Target, the cell envelope biogenesis protein OmpA from Hymenobacteraceae: MKFNFFKASLSLVLCSSLMASCVSSKKYEDLQASKEALEREQAASKQKVDELSTSLKDREQKLAEMERAMNEQQKILDNLKNEVNSALQGFNQGDLSVSVKDGKVYVSMSDKLLFATGSTKVNTGGQKAINQLVDVLKKNQEVGVMVEGHTDDVSVAGGMKYMSDNWDLSVLRATEITRMMTQKGLSPDRVTPAGRSYYMPVDTGRTPEAKAKNRRTEIILTPDFSEVYKIIGLQS

Starting binder, a nanobody (VHH): QLQLVESGGGLVQAGGSMRLSCAASGSIFLAVIGWHRQAPGKQRELVAWILGSLTKYDDSVKGRFTISRDNTKNTVYLQMNSLKVEDTAVYYCARVLRGPVPKIYWGQGTQVTVSS

Backbone model:
Amino acid sequence: MKFNFFKASLSLVLCSSLMASCVSSKKYEDLQASKEALEREQAASKQKVDELSTSLKDREQKLAEMERAMNEQQKILDNLKNEVNSALQGFNQGDLSVSVKDGKVYVSMSDKLLFATGSTKVNTGGQKAINQLVDVLKKNQEVGVMVEGHTDDVSVAGGMKYMSDNWDLSVLRATEITRMMTQKGLSPDRVTPAGRSYYMPVDTGRTPEAKAKNRRTEIILTPDFSEVYKIIGLQS
Amino acid sequence: QLQLVESGGGLVQAGGSMRLSCAASGSIFLAVIGWHRQAPGKQRELVAWILGSLTKYDDSVKGRFTISRDNTKNTVYLQMNSLKVEDTAVYYCARVLRGPVPKIYWGQGTQVTVSS
Repeated sequence: MKFNFFKASLSLVLCSSLMASCVSSKKYEDLQASKEALEREQAASKQKVDELSTSLKDREQKLAEMERAMNEQQKILDNLKNEVNSALQGFNQGDLSVSVKDGKVYVSMSDKLLFATGSTKVNTGGQKAINQLVDVLKKNQEVGVMVEGHTDDVSVAGGMKYMSDNWDLSVLRATEITRMMTQKGLSPDRVTPAGRSYYMPVDTGRTPEAKAKNRRTEIILTPDFSEVYKIIGLQS
Repeated sequence: QLQLVESGGGLVQAGGSMRLSCAASGSIFLAVIGWHRQAPGKQRELVAWILGSLTKYDDSVKGRFTISRDNTKNTVYLQMNSLKVEDTAVYYCARVLRGPVPKIYWGQGTQVTVSS
């Protein structure tokens, strides 16, 4: 009997110790599972941060490339404008001006410079200006040319079979300039005549001075920016 | 009319350097000028192009090749460094006109041979 009580008492103590160990072991396993779940979440967050960092760097490189392309476009336009200005030195600013707008170089020539009053024939001053401009354009074969005629709001005199209005006048004058440019060696596939009638005034006043500003031919020079536009994403 | 003349090709050991020149008969001021190459039995491929100071390179030559220009001489250069046997090809200069009727003017080509 005493020996059996000692064995039973020893078994009870051992069982109680094993149960306390089981509770402590389960708590440790739960904590370790929480730790491992947190470590997986942290690793996933780090991977996401790394992916975003790489994407940001790629986007920064693309923006830098686009900025360089835009800056080069502006340099090309400024250089073309300067070459045209140098070739056309000696004309009054009221008769001829050169500007940059919307990726193009505009050479504006007054009707007074180009034509006799009421005529579509190019006068001597006009021939000189066109010759000098054609010399620049022959050196720069990547430049497209539009010749755009403009009138004032004064009606065309009646009775002309092939010239009914300011649409006809503006186009016919642009055609004469175009014909002269090609006769002087500009390739015909580079040049387009167009007319705007009186609907694109530079001065909306009703004075003789305002009308004189509106009576003009704009020679619009368009460099080939197709490779620049591909980089910027404006290609259509 | 428009002429493009390449020069500077020849034989070079792998790891060596070479500079190609493309002399144009007219102004290159606004021109897109490219270097292309054609290895034996392969199609002609773009290597690099230049427009003013704007440059673009094929991935296979980035960091090894540099395209540049001299507008006063109407000449475009291709500096080729760290040459590999696979860079062996005939190198062509090209001028691209993208008006209403696109045109490409090619030079005669210059042989580049990279020996191991």

The site brings together a helix running from about E65 to E83, a loop around N140 to E142, and a stretch from D224 to I231, with D189 nearby. It is rich in acidic residues, but it also offers hydrophobic side chains at I76, L80 and I231. In the starting model, the nanobody's CDR1 and CDR2 share the helix and also reach E227, while CDR1 and CDR3 both meet the loop. CDR3 extends to the target's D189, D224 and E227 as well.

Nothing here is measured in a lab: the structures are predicted, and each outcome reflects how a model judges the interface. Numbering is sequential along each chain and follows no antibody scheme. Every mutant is built on, and compared with, the best design at that point, which I call the parent.

L51T, in CDR2, is disfavored by the calculation, so the starting design remains the parent. The leucine rests against I76 on the target helix, a simple pairing of hydrophobic side chains. With threonine, the model cannot place the nanobody reliably, so there are no new contacts to interpret. Threonine is shorter and more polar, and it probably covers the isoleucine less well.

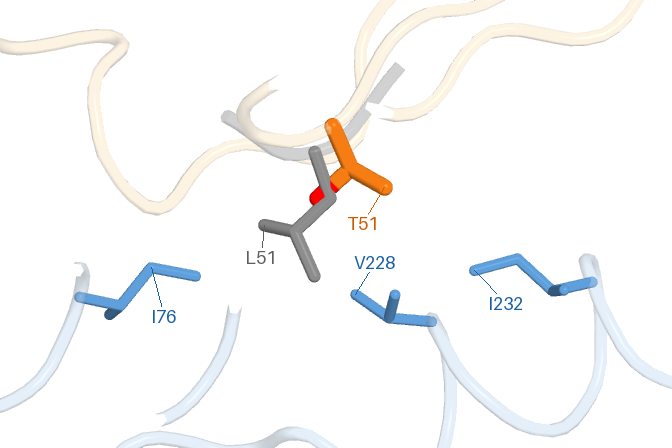
L51T beside target residues I76, V228 and I232, with the old side chain in gray, the new one in orange and the target's residues in blue. Dashes in these pictures mark polar contacts in a single prediction; the text follows the consensus of the predictions, so the two can differ.

The calculation strongly favors L30Y, in CDR1, and this mutant becomes the parent. Leucine here touches the target's I76, L80 and N140, spanning helix and loop. Tyrosine keeps those contacts, reaches V143, and adds hydrogen bonds to N79, E83 and the backbone of L80. Elsewhere, the binder's V32 loses contact with target E227. The likely advantage is that tyrosine suits a mixed surface, with a ring for the hydrophobic part and a hydroxyl for the polar groups beside it.

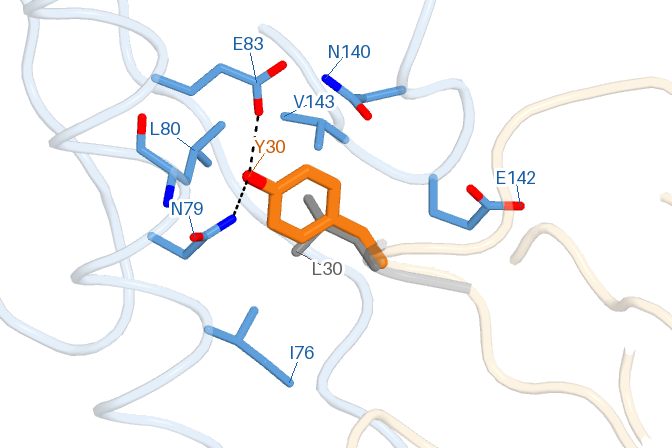
L30Y among the target's I76, N79, L80, E83, N140 and V143.

F29R, at the neighboring CDR1 position, is favored and is carried forward along with Y30. Phenylalanine lies against target N79, whereas arginine forms a salt bridge with E83. The surroundings adjust too: binder V32 regains target E227, binder L97 picks up target Q141, and Y30 trades its hydrogen bond to N79 for a packing contact. A positive charge plausibly suits this acidic part of the helix better than a phenyl ring does, although the accompanying shifts may contribute.

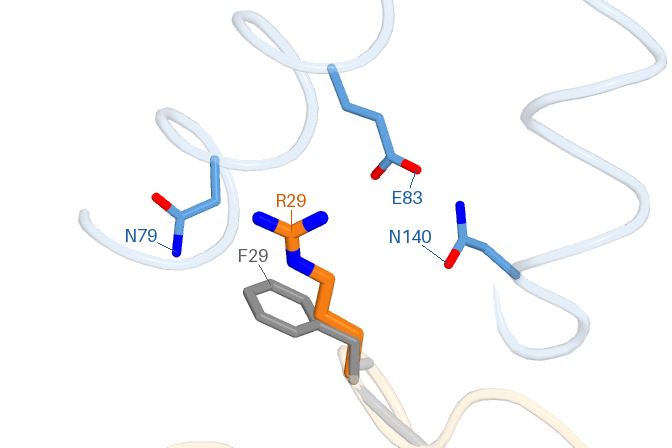
F29R with N79, E83 and N140 of the target.

With L51K, the result is heavily disfavored, and the parent keeps its leucine. In place of a complex with L51 against target I76, the prediction gives no dependable arrangement. Lysine might seem a good match for such an acidic site, but the immediate partner of this position is hydrophobic. The cost of putting a charge against it is a reasonable explanation.

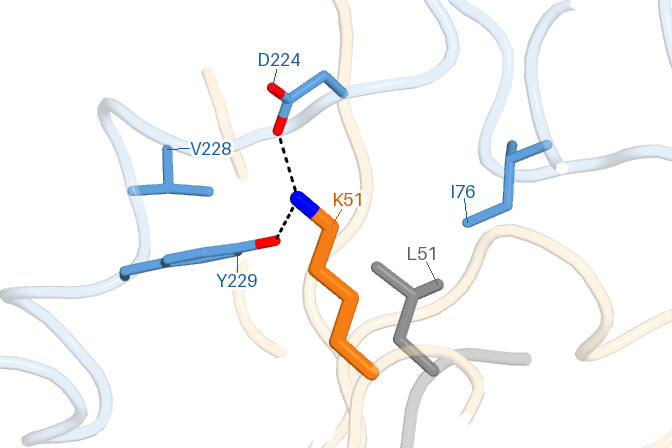
L51K shown with target residues I76, D224, V228 and Y229.

Y30F is strongly disfavored by the calculation and is dropped. Phenylalanine still contacts the target's I76, N79, L80 and N140, and even adds V143, but the hydrogen bonds to E83 and the L80 backbone disappear. Over in CDR3, the binder's R98 also loses its salt bridge to target E227. Because the two side chains differ only by a hydroxyl, this is an unusually clean comparison. It suggests that the polar bonding of Y30 matters a great deal, and that ring packing alone cannot stand in for it.

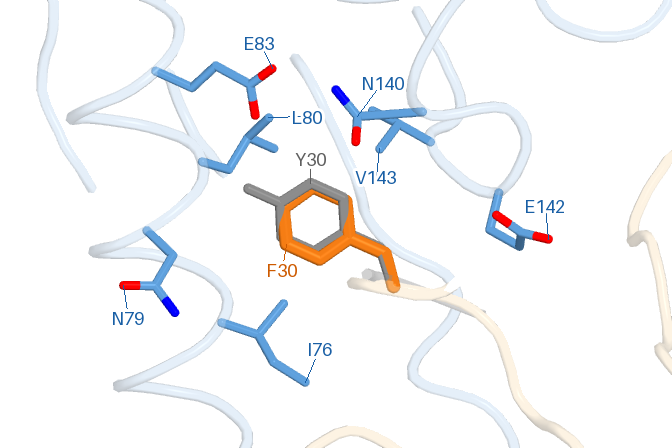
Y30F surrounded by target I76, N79, L80, E83, N140 and V143.

The calculation disfavors W49A, in CDR2, by a wide margin. In the parent, the tryptophan lies across the target's E227 and I231; the alanine mutant has no trustworthy docked structure. A methyl group offers little of the surface of an indole ring, so the replacement presumably leaves this part of the site uncovered. W49 stays.

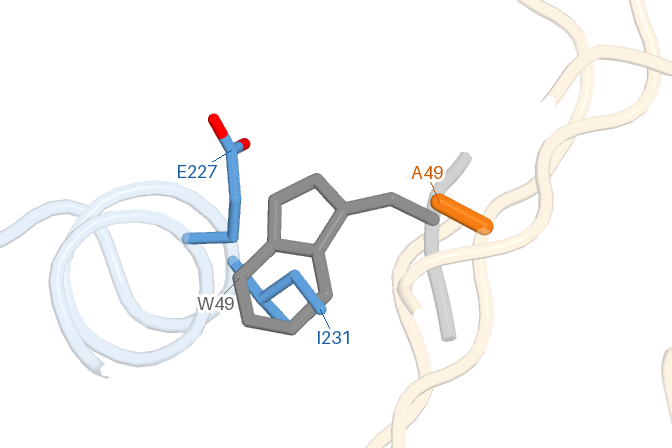
W49A next to the target's E227 and I231.

S27Y, in CDR1, comes out disfavored, leaving the parent unchanged. The serine only grazes the target's K139, N140 and E142, while tyrosine settles against K139. The contacts do not explain the decline, and the case shows that added packing need not improve a design.

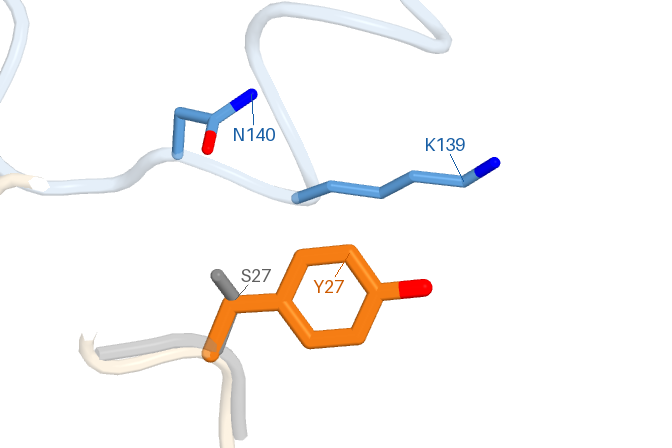
S27Y alongside K139 and N140 of the target.

L51V is sharply disfavored and is not kept. The leucine's contact with target I76 gives way to a complex the model cannot position with any certainty. Valine is hydrophobic too, but it is a carbon shorter and branches closer to the backbone. Taken with the threonine and lysine mutants, this suggests that the position depends on reach and shape as well as hydrophobic character.

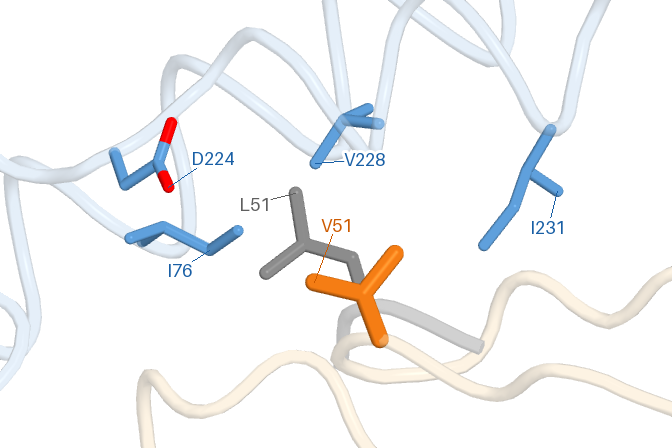
L51V near target residues I76, D224, V228 and I231.

For Y30A, the calculation again strongly disfavors the mutant. Alanine removes both the ring that lies against the target's I76, N79, L80 and N140 and the hydroxyl available for hydrogen bonding, and no convincing binding mode emerges. The phenylalanine mutant at least retains a defined pose. A fair inference is that the ring helps seat CDR1 while the hydroxyl secures the fit, and the parent keeps both.

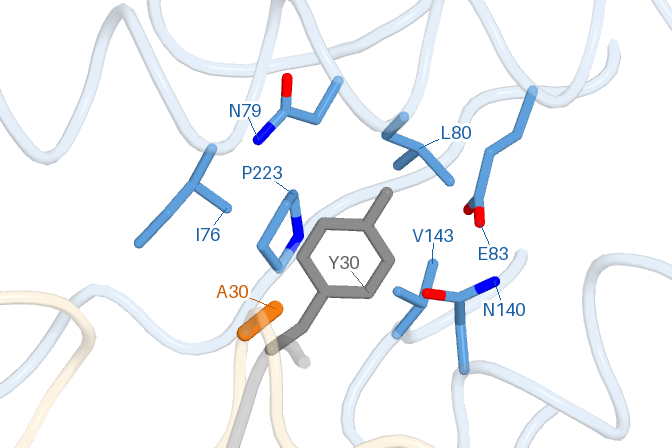
Y30A with the target's I76, N79, L80, E83, N140, V143 and P223.

L97I, in CDR3, is about neutral, neither favored nor disfavored, so leucine remains. Both side chains lean on Q141 and E142 in the target loop. Moving the branch point apparently matters little here, perhaps because lying along flexible polar side chains demands no exact shape. That says nothing yet about replacements less similar to leucine.

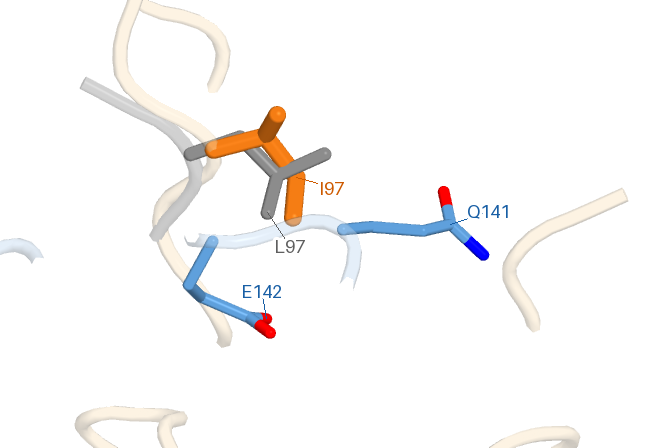
L97I against target Q141 and E142.

L51H is disfavored to a large degree, and the parent stands. Where leucine meets target I76, histidine introduces a flat, polar ring, and the predicted placement of the nanobody becomes unreliable. Threonine, lysine, valine and histidine differ widely in size and charge, yet all fall short. The simplest reading is that this spot suits a nonpolar side chain with leucine's particular length and shape.

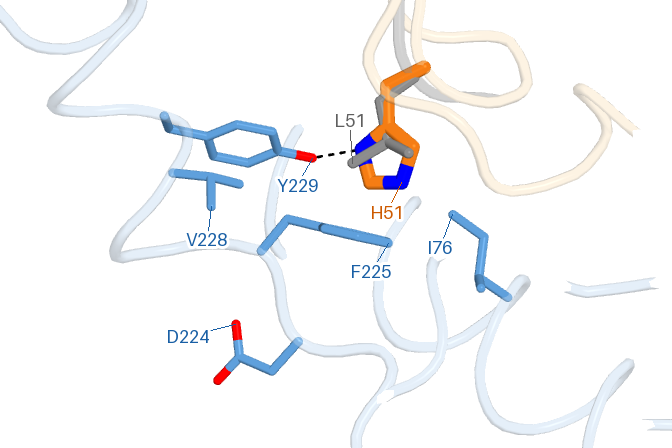
L51H among I76, D224, F225, V228 and Y229 of the target.

The calculation heavily disfavors A31R, in CDR1, so the alanine is retained. Its methyl group sits against target E142, which could make arginine look like a ready salt bridge partner, but the model finds no secure pose for the mutant. Crowding is a plausible cause. If a side chain as short as alanine already touches the target, there may be no room for a long one, whatever its charge.

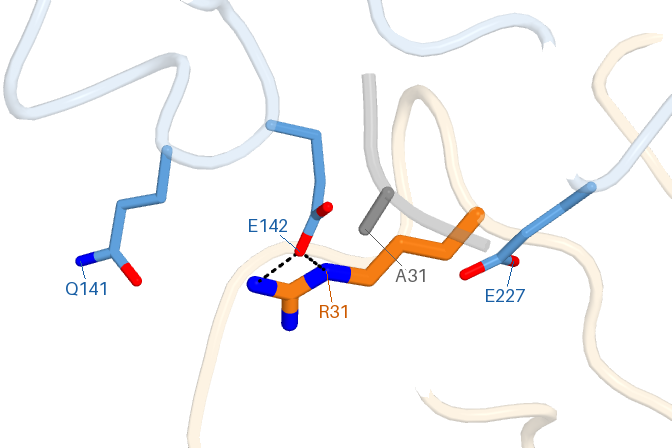
A31R beside the target's Q141, E142 and E227.

Y30H is strongly disfavored and is set aside. The parent's packing between helix and loop, with its hydrogen bonds to target E83 and the L80 backbone, is replaced by an uncertain complex. Histidine is aromatic and can form hydrogen bonds, but its ring is smaller and more polar, and its nitrogens do not extend as far as a tyrosine hydroxyl. It probably cannot satisfy the hydrophobic and polar partners at once.

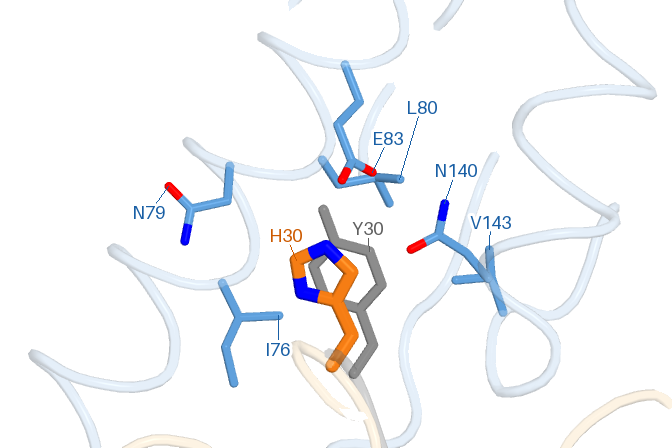
Y30H shown with target I76, N79, L80, E83, N140 and V143.

In CDR3, R95Y is disfavored by a wide margin, and R95 is kept. The arginine forms a salt bridge with target E142, while the tyrosine mutant yields no pose firm enough to read contacts from. Tyrosine lacks both the positive charge and the flexibility of arginine. Loss of the charge pair is the obvious suspect, though a poorly accommodated ring could also play a part.

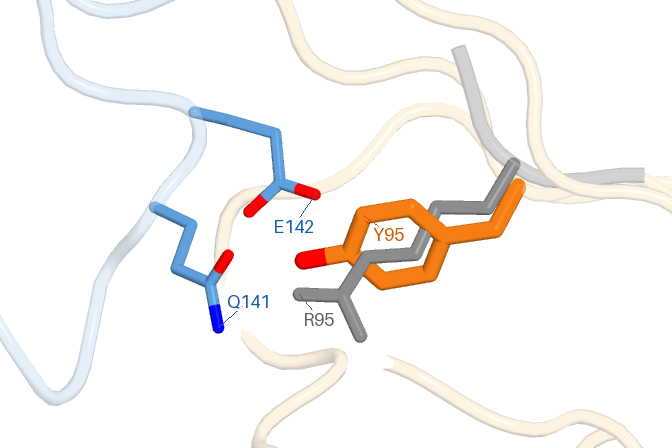
R95Y laid onto the parent's pose, with target residues Q141 and E142.

W49N is also strongly disfavored by the calculation, so tryptophan stays in CDR2. Without the indole over the target's E227 and I231, the model again fails to settle on a complex. Asparagine is larger than alanine and could in principle bond to a glutamate, but it is no substitute either. Both replacements point to a need for broad packing surface at this position.

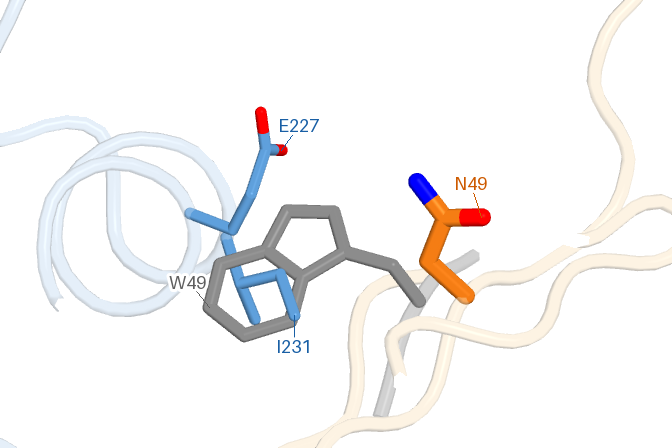
W49N with E227 and I231 of the target.

G99R, in CDR3, is favored by the calculation and is carried forward. Glycine makes no consistent contact with the target, whereas arginine reaches G144 and lies against it. At the same time, binder L2 loses its contact with target Q141, and binder K103 loses its salt bridge to target D189. The new packing may outweigh those losses, and extra positive charge may suit the acidic surroundings. However, R99 forms no salt bridge in the model, so the electrostatic explanation is tentative.

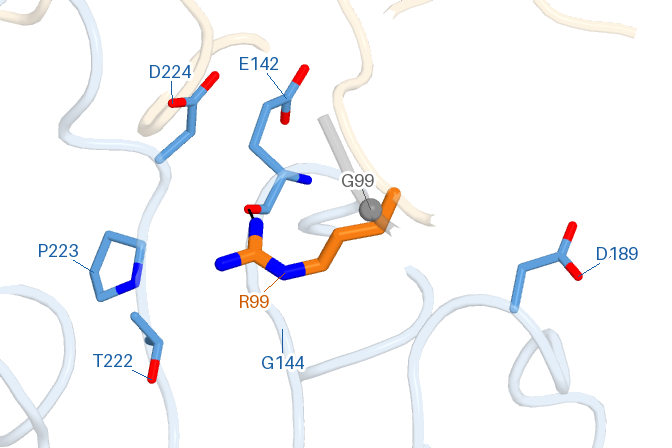
G99R among the target's E142, G144, D189, T222, P223 and D224.

The best design overall is F29R/L30Y/G99R, which the calculation strongly favors over the start: QLQLVESGGGLVQAGGSMRLSCAASGSIRYAVIGWHRQAPGKQRELVAWILGSLTKYDDSVKGRFTISRDNTKNTVYLQMNSLKVEDTAVYYCARVLRRPVPKIYWGQGTQVTVSS

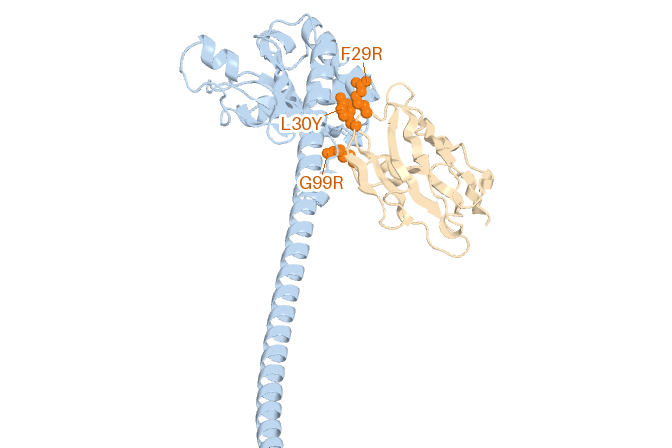
The whole final complex, with the target in pale blue, the binder in pale orange and the side chains that differ from the start as orange spheres.

The final interface is predicted with confidence, and it combines closely fitted packing residues with polar and charged partners for the target's acids. Above all, the predictions favor tyrosine at binder position 30, where it contacts target I76, N79, L80 and N140 and hydrogen bonds to E83 and the helix backbone. Leucine, phenylalanine, histidine and alanine all do much worse there. In CDR2, the preference is for tryptophan at 49, covering target E227 and I231, and for leucine at 51, against I76.

Around these, the predictions favor positive charge where it fits. Binder R95 pairs with target E142, and arginine is preferred to the starting residues at 29 and 99, although the R29 salt bridge to E83 does not persist in the final model. The binder's K56 pairs with target E65, its R98 with D224 and E227, and its S53 hydrogen bonds to E72, but no mutant tests these positions. Position 97 accepts either leucine or isoleucine.

What the predictions advise against is shrinking W49, removing the hydroxyl of Y30, changing the shape or polarity of L51, trading R95 for tyrosine, or putting a bulky residue at 27 or 31. Nor is an acidic site a reason to add positive charge everywhere: it is favored at 29 and 99 but strongly disfavored at 31 and 51, where nonpolar side chains already sit against the target.